Engineer: What surface does this minibinder cover? The target is a bacterial ferredoxin family protein.

Target sequence: MTARKVPRERIPWHPSVEIAKCTGCRVCYEFCQHGVYEWDETAGRPVVARPLNCLVGCSGCQPRCPAGAVSFPDVAEIAALIREIRRELTEGDQAANSRPNRRA

Starting binder: NRPRRDVRDLFRAFQAAMNRLIQGLQRGRISKREFMREMMREMRRFRRRMMRRMRRMPNRRDRRRLMEEMMLMEALMEEVVIQVLN

Here is the predicted structure of the unmutated complex.
């Protein structure tokens, strides 16, 4: 059996940028190749414009921030959520497929 | 120097390995098939190191807690692979 994909929009995995620490160096924006960030020229800082473009589990931009301003959700919390959603999807599939037929 | 520091280092090492493989995929250095193979190899290494660490833990409740945390990380890795392949 093929494991069901958890819909990406149900997984809240994306970076957050702490404004107070951000120095405006553009490193996160330039590093990310998935278009997660846009650059706000007026504020001189990144915007997490497309959070769902962030690959689940990817945090490569975090260690590249020299100011330590980039953070990601707690891995254990995200993993627990994913496991719960997958269990719900599996139970839904089994309930839909499991019907006793007394007439045949 | 708490015993939990070495456990955190094991989790951090796996996360670092996962990030390196994701970057390799994004930059075209490895294929999706190579990514899956290497992620599974890194998960097996992580599991082996965690099981070895658990053998040194006398408290059953602590071992059960660590087992659950390992299984959560395995669930995350599996979803990462599924998301990448689709």
């Amino acid at each position: 059996m093929t494991a069901r994909k958890v819909p990406r929009e149900r997984i809240p995995w994306h970076p957050s940028v702490e404004i107070a620490k951000c120095t405006g160096c553009r490193v996160c924006y330039e590093f990310c190749q998935h278009g997660v960030y846009e650059w706000d020229e007026t504020a001189g800082r990144p915007v997490v414009a497309r959070p769902l473009n962030c690959l689940v589990g990817c945090s490569g931009c975090q260690p590249r921030c020299p100011a330590g301003a980039v953070s990601f959700p707690d891995v254990a919390e995200i993993a627990a959520l994913i496991r719960e959603i997958r269990r719900e999807l599996t139970e839904g599939d089994q309930a839909a497929n499991s019907r006793p037929n007394r007439r045949a | 120097n708490r015993p939990r520091r070495d456990v955190r280092d094991l989790f951090r090492a796996f996360q670092a390995a996962m990030n390196r493989l994701i970057q390799g995929l994004q930059r075209g250095r490895i294929s999706k098939r190579e990514f899956m193979r290497e992620m599974m190899r890194e998960m097996r290494r992580f599991r082996r190191r965690m099981m070895r660490r658990m053998r040194r833990m006398p408290n059953r409740r602590d071992r059960r807690r660590l087992m659950e945390e390992m299984m959560l990380m395995e669930a995350l890795m599996e979803e990462v692979v599924i998301q990448v392949l689709n």

Analyst: It covers a set of loops and a neighbouring helix. Binder helix 1 lies along the target loop from Leu55 to Gly60 and reaches Phe31, Gln33 and His34. Binder helix 3 follows the target helix from Val75 to Arg86 and meets a hydrophobic patch of target Val6, Ile11, Val56 and Ile82. All the structures and outcomes here are computed, with nothing measured in a lab.

Engineer: With the starting binder as the baseline, how does p.Asn19Tyr + p.Glu79Val fare?

Analyst: It ranks far lower. Binder Asn19 hydrogen-bonds to target Ser59 and Gly60, while binder Glu79 bonds to the target's Val6 backbone and pairs with its Arg86. The variant replaces both polar side chains, but it cannot be placed reliably, so neither substitution can be singled out.

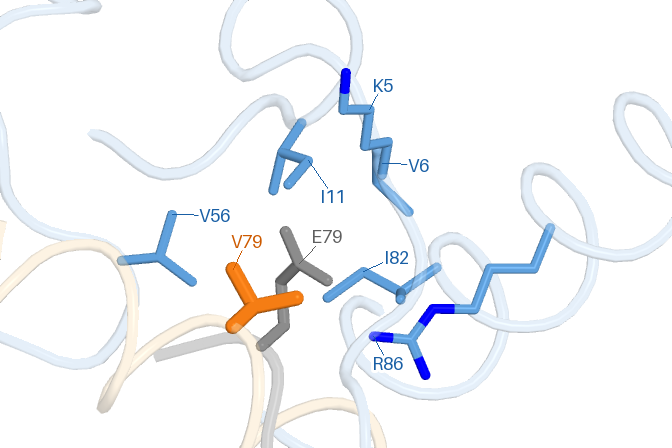
Close-up of p.Glu79Val, with the old side chain gray, the new one orange, and target residues including Val6, Ile82 and Arg86 blue. The close-ups each come from a single predicted structure, whose polar contacts are dashed; the text follows the consensus of the predictions, so the two can differ.

Engineer: What about p.Glu68Asp + p.Glu79Ser?

Analyst: That also ranks far lower, with no dependable placement. Binder Glu68 and Glu79 form salt bridges to target Arg83 and Arg86, respectively. Aspartate keeps the charge with less reach, and serine gives up both, so the shorter side chains may miss their partners.

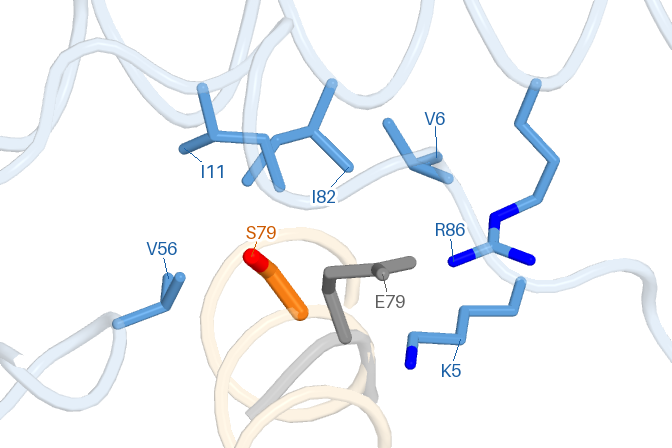
The p.Glu79Ser substitution, overlaid on the baseline's pose, near target Val6, Ile82 and Arg86.

Engineer: And p.Gln83Leu alone?

Analyst: It ranks far below the baseline. Binder Gln83 touches target Val56 and hydrogen-bonds to the target's Val6 backbone. Leucine's side chain cannot make hydrogen bonds, which may matter here, though the variant's position is too uncertain to tell.

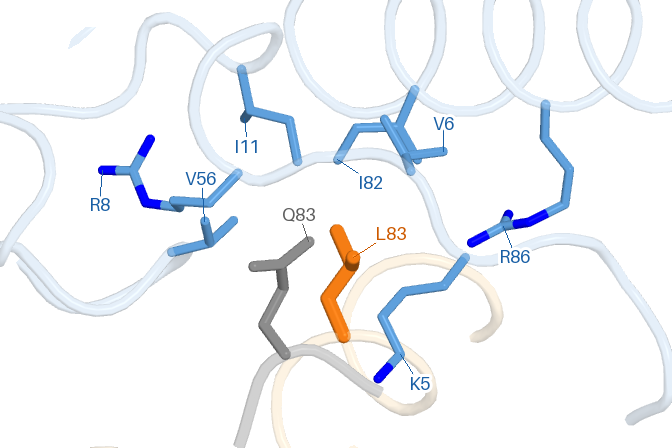
The p.Gln83Leu substitution with target Val6, Ile11 and Val56.

Engineer: What does p.Glu78Met do?

Analyst: The ranking stays about level, so the baseline stands. Neither side chain steadily contacts the target. Elsewhere, binder Ile22 gains contact with target Leu55, while binder Val80 and Gln83 lose target Val56, among other shifts.

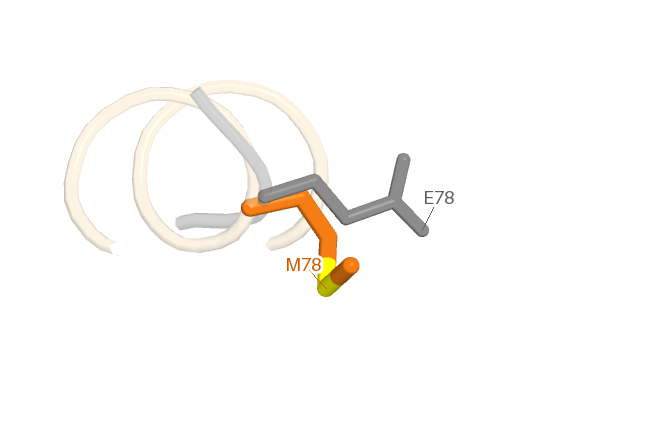
The p.Glu78Met substitution, with no target residue close enough to draw.

Engineer: How about p.Ala17Ile, in helix 1?

Analyst: This variant ranks higher and becomes the baseline. Neither residue has a lasting target contact, and the only gain is binder Val84 against target Leu55. The larger side chain might adjust the binder's own packing, but the contacts do not establish a cause.

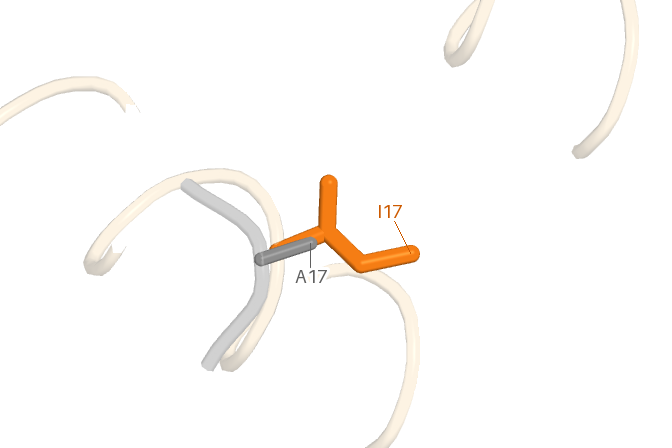
The p.Ala17Ile substitution, with no target residue within drawing range.

Engineer: On that background, what comes of p.Ile22Leu + p.Leu72Asp?

Analyst: It ranks far higher, and both substitutions carry forward. Binder Leu72 lies against target Ala79, Ala80 and Arg83; aspartate keeps the alanine contacts and makes a salt bridge to the arginine. At binder position 22, leucine retains target Gly57 and Cys58 but gives up Leu55. The new charge pair is a plausible reason, although the two substitutions are not separated.

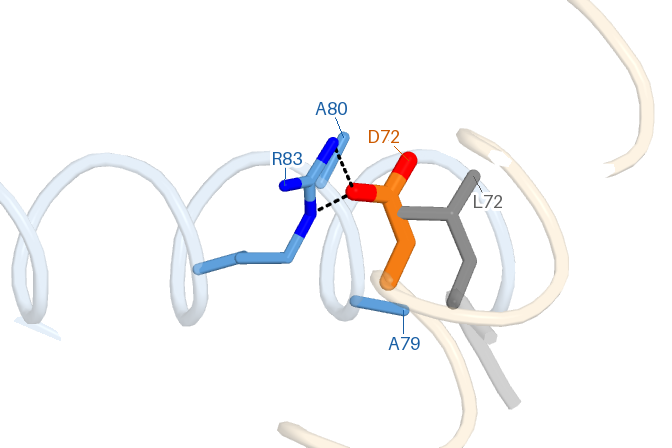
The p.Leu72Asp substitution beside target Ala79, Ala80 and Arg83.

Engineer: Where does p.Met71Gln + p.Glu79Arg land?

Analyst: About even with the baseline, so it is set aside. Binder Gln71 adds a hydrogen bond to target Arg83, which methionine only touches. Binder Arg79 loses the salt bridge to target Arg86, yet keeps the bond to the target's Val6 backbone and contact with its Ile82. Negative charge at binder position 79 therefore looks dispensable in this pairing.

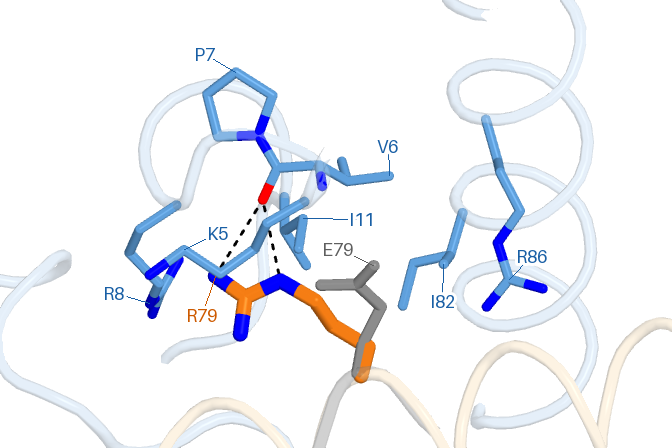
The p.Glu79Arg substitution among target Val6, Ile11, Ile82 and Arg86.

Engineer: What happens with p.Arg4Glu?

Analyst: The ranking hardly moves, and arginine stays. This binder loop position has no stable target contact with either charge.

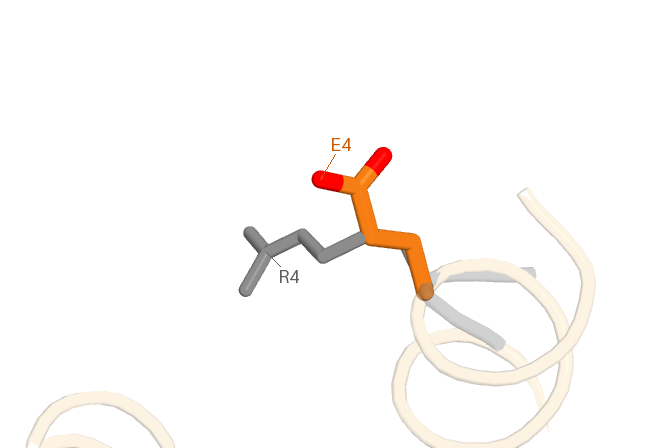
The p.Arg4Glu substitution, with no target residue near enough to show.

Engineer: And p.Met73Ile + p.Glu79Phe?

Analyst: It roughly ties and is not kept. Binder Phe79 trades glutamate's hydrogen bond and salt bridge for packing against target Val6, Arg8, Ile11, Val56 and Ile82, a mostly nonpolar setting that suits a ring. Binder Ile73 only grazes target Val75, where methionine rests against it. Gains and losses could be cancelling.

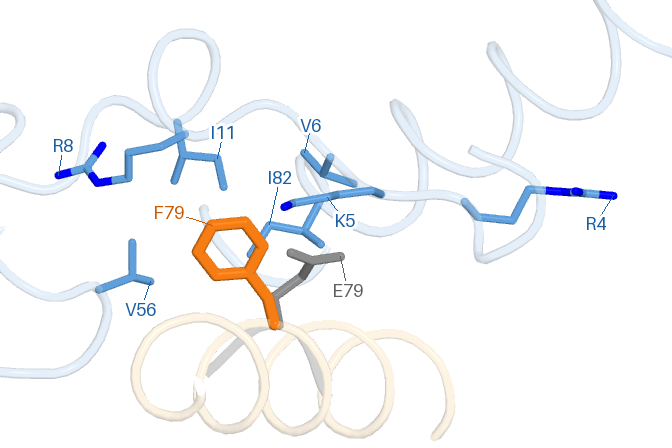
The p.Glu79Phe substitution with target Val6, Arg8, Ile11, Val56 and Ile82.

Engineer: How does p.Leu85Arg compare?

Analyst: It ranks about the same, leaving the baseline unchanged. Neither leucine nor arginine consistently engages the target from this loop near the binder's end.

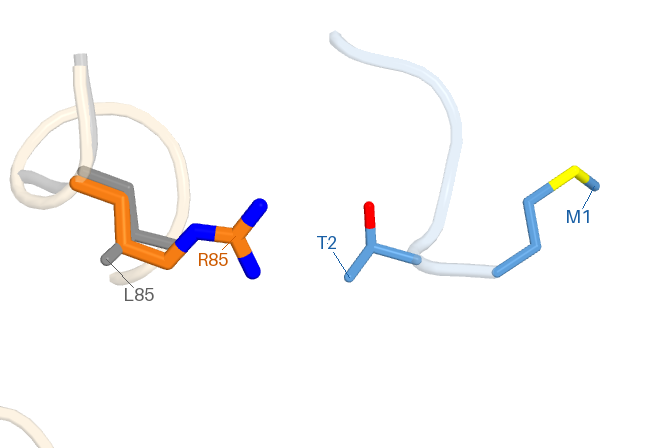
The p.Leu85Arg substitution with target Met1 and Thr2.

Engineer: What about p.Glu68Lys + p.Asp72Thr?

Analyst: That ranks lower. In the baseline, both binder acids form salt bridges to target Arg83. The variant has only hydrogen bonds in their place, one involving backbone, and lysine brings positive charge near the arginine. Losing the charge pairing probably explains the drop.

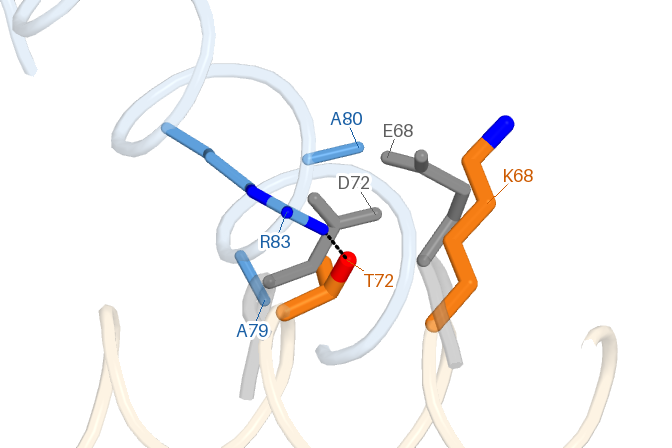
The p.Glu68Lys + p.Asp72Thr substitutions beside target Ala79, Ala80 and Arg83.

Engineer: What is the result for p.Ala75Asp?

Analyst: Essentially no change in rank, so alanine remains. Both residues touch target Arg83 and Arg86, and aspartate adds a salt bridge to the latter. The contacts do not explain why that brings no benefit, though exposed charge pairs often barely repay the cost of displacing water.

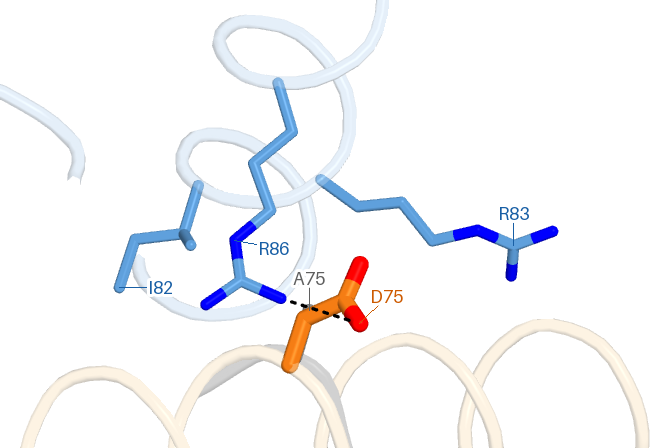
The p.Ala75Asp substitution near target Ile82, Arg83 and Arg86.

Engineer: And p.Leu76Ala + p.Glu79Val?

Analyst: The pair ranks far lower. Binder Leu76 spans target Ala79 and Ile82, whereas alanine reaches only the former. Binder Val79 touches target Ile11, Val56 and Ile82, but loses glutamate's links to target Lys5, Val6 and Arg86. Shrinking both side chains likely leaves this surface underfilled.

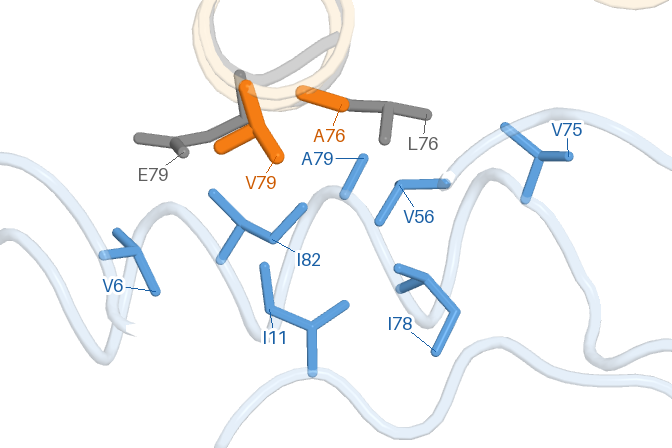
The p.Leu76Ala + p.Glu79Val substitutions with target Ile11, Val56, Ala79 and Ile82.

Engineer: How does p.Asp72Asn + p.Leu76Phe do?

Analyst: It ranks lower than the baseline. Binder Asn72 has nearly aspartate's shape but no charge, so the salt bridge to target Arg83 becomes a hydrogen bond. Binder Phe76 spreads onto target Trp13, Gly57, Val75 and Ile78, while binder Gln83 switches its hydrogen bond from target Val56 to Val6. The lost charge, the added bulk or both could be responsible.

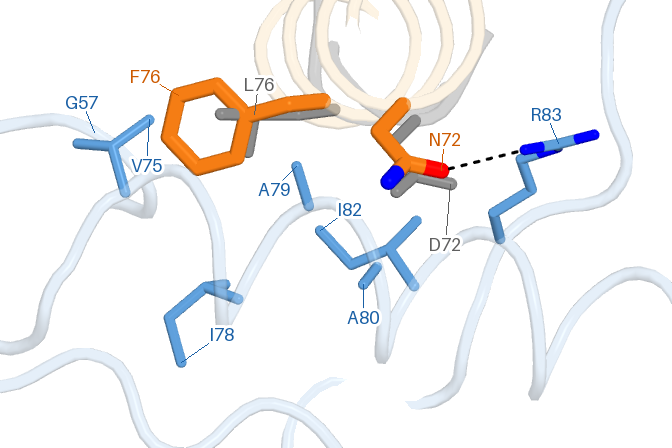
The p.Asp72Asn + p.Leu76Phe substitutions with target Gly57, Val75, Ile78 and Arg83.

Engineer: At the same positions, what about p.Asp72Arg + p.Leu76Arg?

Analyst: It ranks far lower, and no trustworthy arrangement emerges. Judging from the baseline, binder Arg72 would face the like charge of target Arg83, and binder Arg76 would put a charge against nonpolar target Ala79 and Ile82.

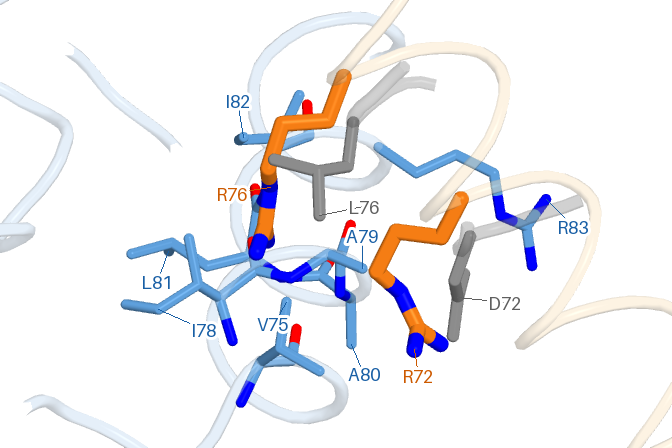
The p.Asp72Arg + p.Leu76Arg substitutions, overlaid on the baseline's pose, near target Ala79, Ile82 and Arg83.

Engineer: What does p.Asn19Ser + p.Glu79Phe give?

Analyst: It ranks higher and is the new baseline. Binder Ser19 keeps asparagine's bonds to the backbone of target Ser59 and Gly60, touches target Cys58, and adds a backbone-to-backbone hydrogen bond with target Gly57. Binder Gln15 also gains target Trp13 and Gly57. Binder Phe79 again exchanges glutamate's polar bonds for the hydrophobic patch. Since phenylalanine only ties when paired with p.Met73Ile, serine may help by letting helix 1 sit closer, but neither substitution appears alone.

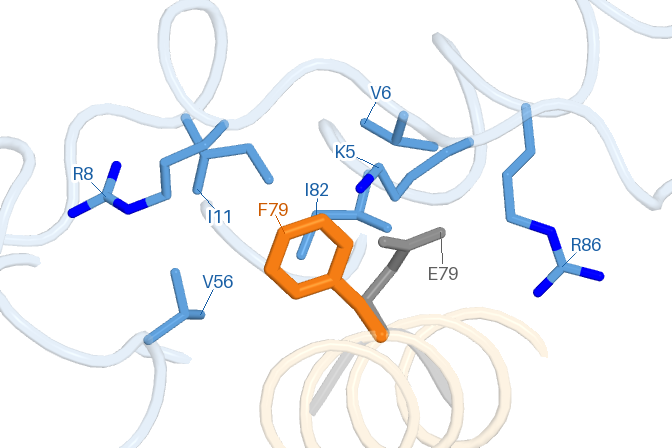
The p.Glu79Phe substitution amid target Val6, Arg8, Ile11, Val56 and Ile82.

Engineer: From there, how does p.Ser19Ile fare?

Analyst: It ranks far lower. Isoleucine loses serine's hydrogen bonds and merely brushes target Gly57 and Ser59, while binder Phe11 and Gln15 lose contacts too. A branched, nonpolar side chain seems a poor match for this stretch of target backbone.

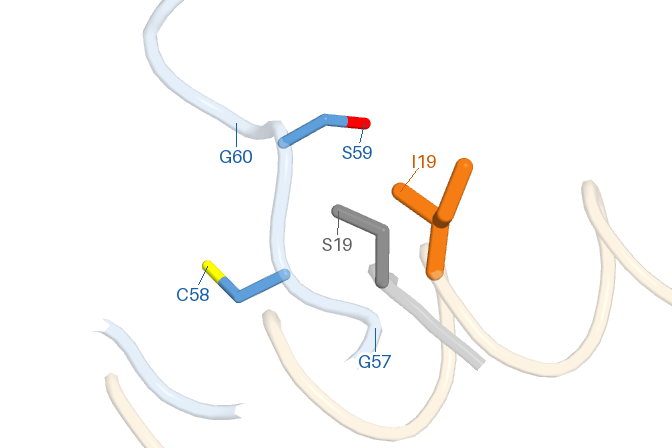
The p.Ser19Ile substitution beside target Gly57, Cys58, Ser59 and Gly60.

Engineer: Which design ranks highest overall?

Analyst: The one carrying p.Ala17Ile + p.Asn19Ser + p.Ile22Leu + p.Leu72Asp + p.Glu79Phe. It ranks far higher than the start, and its interface is predicted with confidence.

Final sequence: NRPRRDVRDLFRAFQAIMSRLLQGLQRGRISKREFMREMMREMRRFRRRMMRRMRRMPNRRDRRRLMEEMMDMEALMEFVVIQVLN

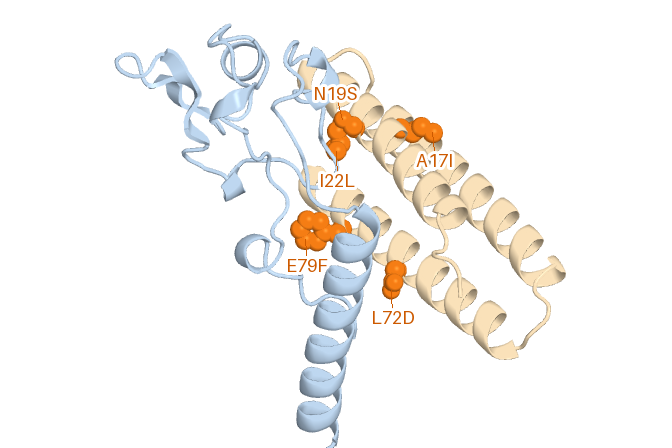
The whole final complex, with the target pale blue, the binder pale orange and side chains that differ from the start as orange spheres.

Engineer: So what does this target want from a binder?

Analyst: On helix 1, the predictions favor a small polar residue at binder position 19, bonding to the target backbone from Gly57 to Gly60, with binder Gln15 and Leu22 alongside. Isoleucine at binder position 17 is also favored, for no clear reason.

On helix 3, they favor acids at binder positions 68 and 72 facing target Arg83, and a medium hydrophobic side chain such as leucine at 76. Binder position 79 seems to need size more than charge: glutamate, arginine and phenylalanine are all accommodated beside target Val6 and Ile82. These preferences are inferred from paired substitutions. At binder position 83, a single substitution shows glutamine strongly preferred to leucine in the starting design.

The predictions argue against bulky, largely nonpolar residues at binder position 19, positive charge facing target Arg83, and short side chains at binder positions 76 and 79. An extra salt bridge or broader contact does not by itself promise stronger predicted binding.